What a binder for an acyl carrier protein needs, one mutation at a time

The most distinctive residue of this site is a serine, the one to which acyl carrier proteins attach their phosphopantetheine arm. The target here was an acyl carrier protein from Alphaproteobacteria (the sequence may be one domain of it), and the binder was a 94-residue miniprotein that covered the serine and its surroundings with two helices. All the structures, and every verdict on binding below, came from computation; nothing was measured in a laboratory.

Target sequence: MAIADVNDILFKLSGIAAEHFGVAGLQLRESTTAADVPGWDSIAHIQLMLRVEEEFGIRFKTVEIGGVQNVGELARRVMDHLRQ

Starting binder sequence: SYISPDELEEEMEEFSEEAMEIAEELKFSDERFQFLYNVLKEAGKKLQRFLKKGLIRKARRLLRRFIRALRKYLRLAREEYEEELDALEDDDDD

Predicted structure:
């Protein structure tokens, strides 16, 4: 089995973020940080994390909401919650 | 309808106090407390920037968006806290 799950999560996250930030064709990478995406301030971050919860049907811990440093971490948190 | 800059500032301050009280009630760790404090500080700075530029409608929109997002965050934190309390009370002996 390849690590297609991470790439699938990144693809879905890119679509969510593109819609959330209004950036057509946005493609997130594991190394992408909030500083790399226009409009990704702390308010938008909270809103994004809550939207990710809705889209994936998962529930983050509040420490995860504040603790994510890059999209790779976000994708791994999403994957971990989906595998429960 | 008309909204004064002073009313928007007052609303932000009142909500910030409420958010900090909730965080204390829910026993936020230092890490979560620092995150909340930084979010409130950042929002306050942005509100002040819009108000200084006379952008009252943008300031109101920012404030509404901020309050909505942070109330959802605090609601999630309250659910976590209540689950932790249930686990402790549950010490399920049944």
């Amino acid at each position: 089995m390849a690590i297609a799950d991470v790439n699938d999560i990144l693809f879905k996250l890119s679509g969510i973020a593109a819609e959330h930030f209004g950036v057509a064709g946005l493609q997130l990478r594991e190394s992408t940080t909030a500083a790399d995406v226009p409009g990704w301030d702390s308010i938008a971050h909270i809103q994004l994390m809550l939207r990710v919860e809705e889209e994936f049907g998962i529930r983050f811990k509040t420490v995860e909401i504040g603790g994510v440093q890059n999209v790779g971490e976000l994708a791994r948190r999403v994957m971990d919650h989906l595998r429960q | 309808s008309y909204i004064s800059p002073d009313e928007l500032e007052e609303e932000m301050e009142e909500f910030s106090e409420e958010a900090m009280e909730i965080a204390e009630e829910l026993k936020f760790s230092d890490e979560r407390f620092q995150f909340l404090y930084n979010v409130l500080k950042e929002a306050g700075k942005k509100l002040q920037r819009f108000l200084k530029k006379g952008l009252i409608r943008k300031a109101r929109r920012l404030l509404r968006r901020f309050i909505r997002a942070l109330r959802k965050y605090l609601r999630l934190a309250r659910e976590e806290y209540e689950e932790e309390l249930d686990a402790l009370e549950d010490d399920d002996d049944d």

The serine is S42 of the target. Beside it lay the acidic D41, then a greasy strip made by I43, I46 and L50. Across the site were the basic R59 and K61, the polar T62, and a second greasy patch of V63 and I65 next to G66. In the starting model, the binder's helix 2 set E42 hydrogen-bonding to S42, K46 against D41, and V39 and F35 over the isoleucines and G66. Its helix 3 brought Y73, A77 and E80 to T62, and E79 and E83 to R59. Each variant below was compared with the parent sequence, meaning the best design up to that point.

The first variant carried E to Q at position 80, on helix 3 of the binder. It was a much poorer predicted binder than the parent sequence, which stayed in place. E80 had lain against the target's K61 and T62, with its side chain hydrogen-bonding to both the backbone and the side chain of T62. With Q80, the model gave no reliable placement of the binder, so no new contacts could be read. Glutamine is similar in size but uncharged, so the loss of a negative charge beside K61 may have mattered.

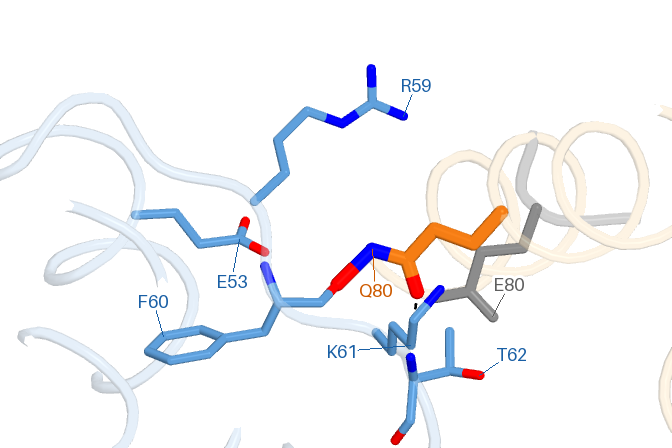
Close-up of E80Q, with the old side chain in gray, the new one in orange and the target's E53, R59, F60, K61 and T62 in blue. Dashes in these pictures mark polar contacts in a single prediction; the description keeps to bonds found in a majority of the models.

Next came A to Q at position 77, also on helix 3. By the score it was far inferior to the parent, which was kept. A77 was a small residue resting on the target's T62. The model for Q77 could not be trusted to show where the binder sat. A likely reason is size: glutamine is much bulkier than alanine, and this spot lay directly against the target.

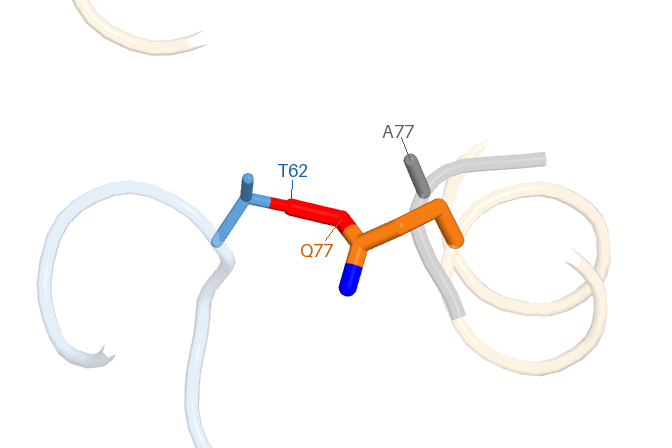
Close-up of A77Q, with the target's T62.

The third variant changed V to F at position 39, on helix 2. This mutation was predicted to be deleterious, and the parent sequence was retained. V39 had packed on the target's S42 and I46. F39 kept both neighbors and added I43, yet the salt bridge between the binder's E83 and the target's R59 disappeared from the model. More greasy contact did not bring a better score, perhaps because the larger ring fitted less comfortably than valine.

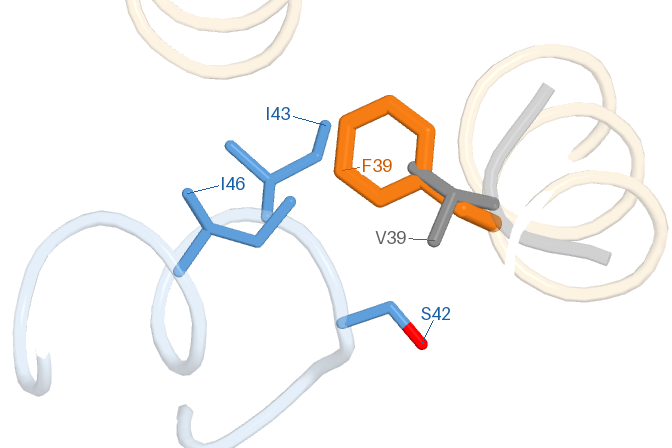
Close-up of V39F, with the target's S42, I43 and I46.

At position 46, on helix 2, K was replaced by R. The variant was inferior by the score, so the parent went forward unchanged. K46 had formed a salt bridge with the target's D41 and also packed against it. R46 kept the salt bridge but lost the packing. Since both side chains are positively charged, charge cannot account for the drop, and the contacts offer only a thin explanation.

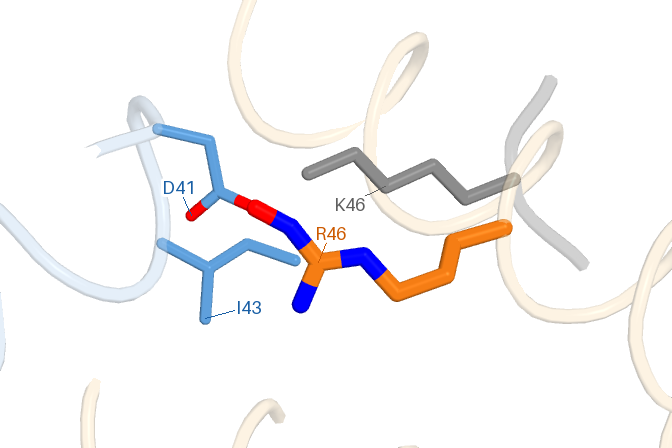
Close-up of K46R, with the target's D41 and I43.

The mutation F to E at position 35 put an acid on the part of helix 2 that faced the target's second greasy patch. It was predicted to be strongly deleterious, and the parent stood. F35 had packed on I46 and G66. With E35, the model lost any dependable arrangement of the two proteins. The probable reason is plain: a charged side chain is poorly suited to a place where an aromatic one had been covering an isoleucine.

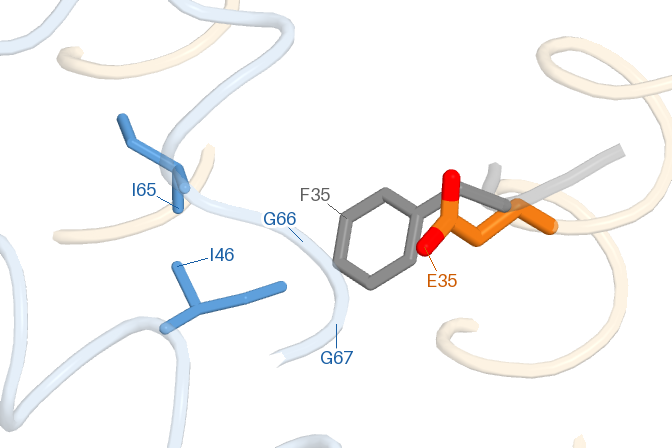
Close-up of F35E, with the target's I46, I65, G66 and G67.

Position 33, also on helix 2, was then changed from F to M. This variant was a better predicted binder than the parent, and F33M became part of the new parent sequence. Neither F33 nor M33 had a steady contact with the target, so the contacts do not explain the gain. Both side chains are hydrophobic, and any benefit probably came indirectly, through the binder itself.

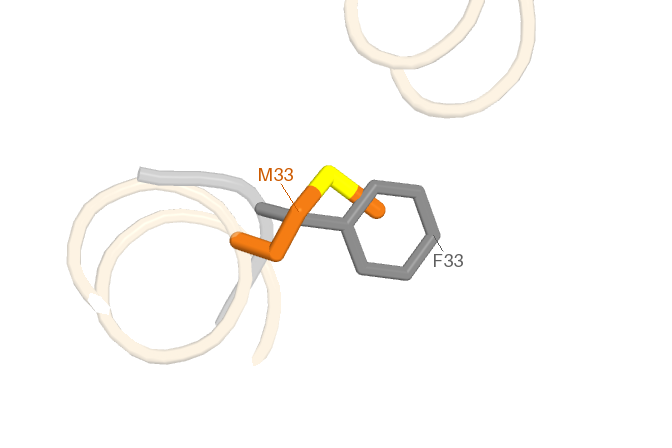
Close-up of F33M, where no target residue is close enough to be drawn.

On this new parent, R was changed to Q at position 32, on helix 2. The result was a poorer predicted binder, and the mutation was not kept. R32 had hydrogen-bonded to the target's T62 and packed on T62 and V63. Q32 kept the hydrogen bond and the touch on V63 but no longer packed on T62. Elsewhere, F35 gained I65, while E31 lost V63, K46 lost its packing on D41 and A77 lost T62. Glutamine is shorter and uncharged, and it may simply have covered this edge less well.

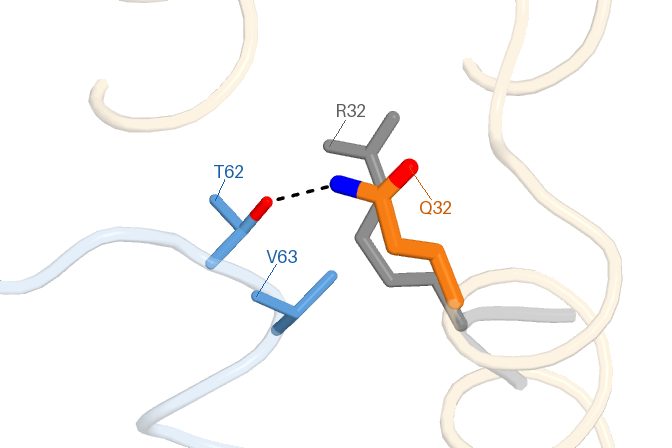
Close-up of R32Q, with the target's T62 and V63.

The following variant had L to Y at position 76, on helix 3. It ranked as far inferior by the score, leaving the parent as it was. L76 had been only loosely near the target's L50, E53, R59 and T62. Y76 made a hydrogen bond to E53 and packed on E53 and R59, which looks like an improvement on its own. But K46 lost its packing on D41, A77 its contact with T62, and E83 its salt bridge with R59. The larger side chain may have cost more around it than it gained.

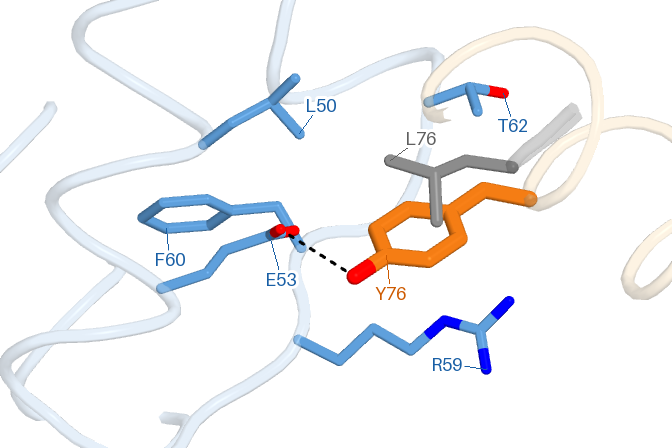
Close-up of L76Y, with the target's L50, E53, R59, F60 and T62.

L to Y was also tried at position 70, on the same helix. Again the variant was a much poorer predicted binder, and the parent was kept. L70 had made only slight contact with the target's I46; Y70 packed on it firmly, and the binder's A43 came to rest on I43. In exchange, E31 left V63, K46 lost its packing on D41, and E83 lost its salt bridge with R59. Here too, the added bulk of tyrosine may have disturbed the neighboring contacts.

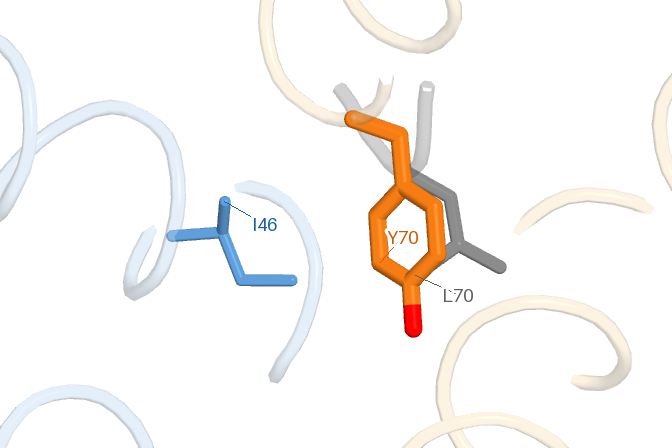
Close-up of L70Y, with the target's I46.

Then E became I at position 83, on helix 3. The mutation was predicted to be highly deleterious, so the parent carried on. E83 had formed a salt bridge with the target's R59, whereas I83 found no steady partner, and E31 lost its contact with V63. An uncharged isoleucine cannot pair with an arginine, which is the likeliest reason for the fall.

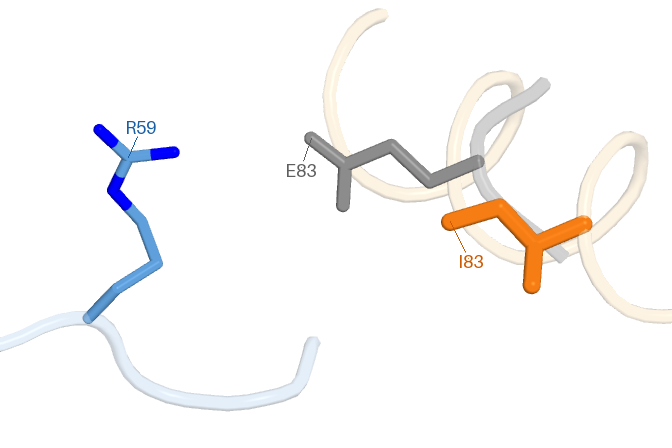
Close-up of E83I, with the target's R59.

At position 66, on helix 3, F was exchanged for L. This was a better predicted binder, and F66L joined F33M in the parent sequence. F66 had packed on the target's I43, and L66 did the same. The model even lost two contacts, K46 packing on D41 and A69 packing on Q47, so a contact count would not have foretold the gain. Perhaps the smaller hydrophobic side chain suited I43 better than the ring.

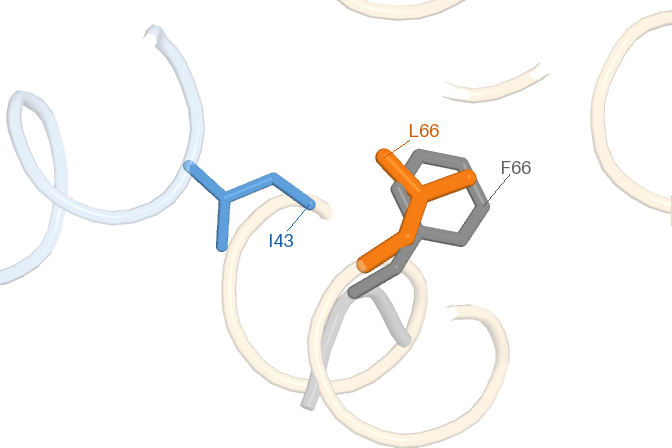
Close-up of F66L, with the target's I43.

L to Y at position 76 was then tested again, now on the parent containing L66. It was still a poorer predicted binder, though by a smaller margin than before, and was not carried forward. Y76 packed on the target's L50 and R59 and hydrogen-bonded to E53, where L76 had only brushed its surroundings. This time no other contact was seen to vanish, so the contacts do not show why the score fell; the size of tyrosine remains a possible cause.

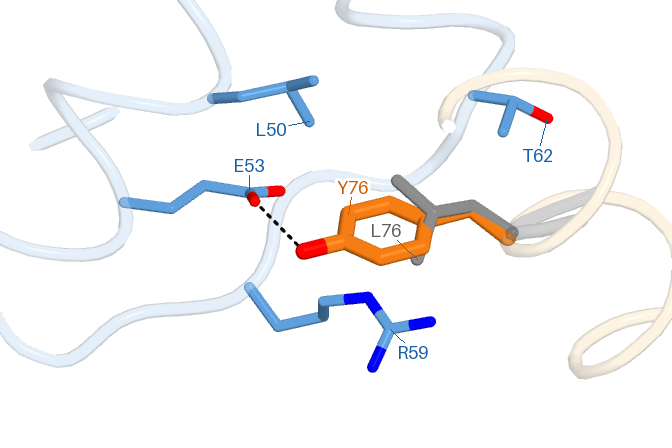
Close-up of L76Y on the newer parent, with the target's L50, E53, R59 and T62.

Position 32 also returned, this time with R to W. By the score the variant was greatly inferior, and the parent was unchanged. W32 packed on the target's V63 and G66, but the hydrogen bond to T62 and the packing on it were both gone, and E31 lost V63 as well. Like glutamine, tryptophan lacks arginine's charge; unlike glutamine, it also gave up the hydrogen bond, which fits the larger predicted loss.

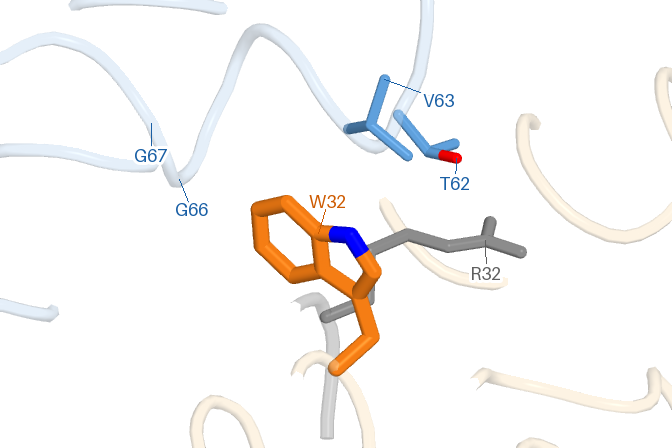
Close-up of R32W, with the target's T62, V63, G66 and G67.

Another variant carried L to F at position 62, on helix 3. It was a far poorer predicted binder than the parent, which was retained. L62 had touched the target's I43 only lightly, and F62 packed on it. Yet E42 lost its hydrogen bonds to both the backbone and the side chain of S42, and E31 lost V63. The larger ring may have shifted the binder enough to break that polar anchor.

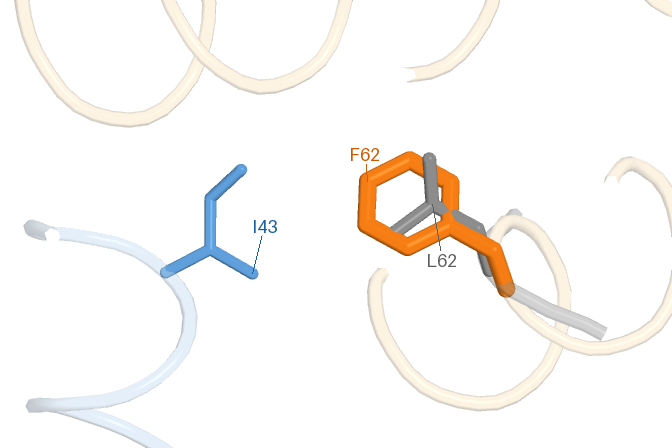
Close-up of L62F, with the old binder laid onto the new pose and the target's I43.

D to A at position 86, towards the end of helix 3, removed a negative charge. The mutation was predicted to be neutral, and the parent was left as it was. Neither D86 nor A86 had a steady contact with the target, which fits the lack of effect. The one change noted was that the binder's E42 came close to the target's D41, a pairing of like charges.

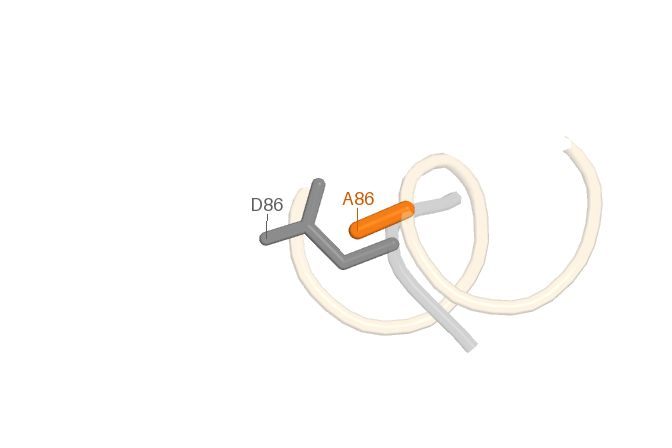
Close-up of D86A, where no target residue is close enough to be drawn.

At position 31, on helix 2, E was changed to Q. This variant too was predicted to be neutral, and it did not replace the parent. E31 had packed on the target's V63, while Q31 was only loosely near V63 and G67. The contact with V63 therefore seems to have contributed little, and the negative charge does not appear to have been needed here.

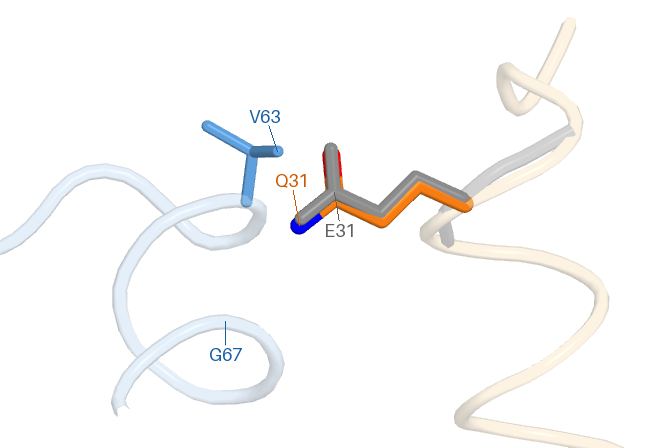
Close-up of E31Q, with the target's V63 and G67.

The best design overall was thus the starting sequence with two mutations, F33M and F66L, and it was a far better predicted binder than the start.

Final binder sequence: SYISPDELEEEMEEFSEEAMEIAEELKFSDERMQFLYNVLKEAGKKLQRFLKKGLIRKARRLLRRLIRALRKYLRLAREEYEEELDALEDDDDD

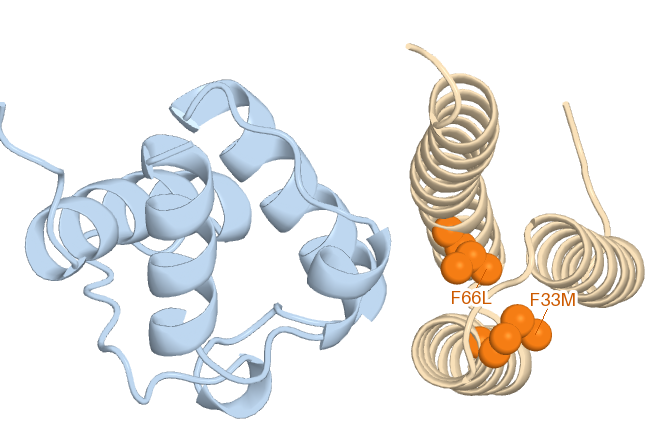
The whole final complex, with the target in pale blue, the binder in pale orange and the side chains that differ from the start as orange spheres.

What the predictions favored for this target was a greasy center framed by well-placed charges. On helix 2, position 35 needed a hydrophobic side chain over I46 and G66, and an acid there was predicted to be ruinous. Position 39 did better with compact valine than with phenylalanine. Position 32 favored arginine, which touched both T62 and V63; neither glutamine nor tryptophan replaced it. At position 46, lysine was preferred to arginine against D41, though the reason is unclear. E42 held S42 in the final model and was never mutated, so its value is inferred only from its contacts.

On helix 3, position 80 favored glutamate next to K61 and T62, and position 77 favored something as small as alanine. Position 66 wanted a hydrophobic residue on I43, with leucine preferred to phenylalanine. An acid was favored at position 83, where isoleucine scored far worse, although the final model showed R59 paired with E79 and no longer with E83. E79 itself was not tested, and neither were K72 on L50 or Y73 on T62 and I65.

The thing to avoid was bulk added for the sake of contact. Larger aromatic side chains at positions 39, 62, 70 and 76 all touched more of the target locally, yet all were predicted to be deleterious, often while contacts elsewhere were lost. Positions 31 and 86 tolerated the one change tried at each, and position 33 improved without touching the target at all. A new contact is worth having only if the rest of the interface keeps its place, and even then the prediction may disagree.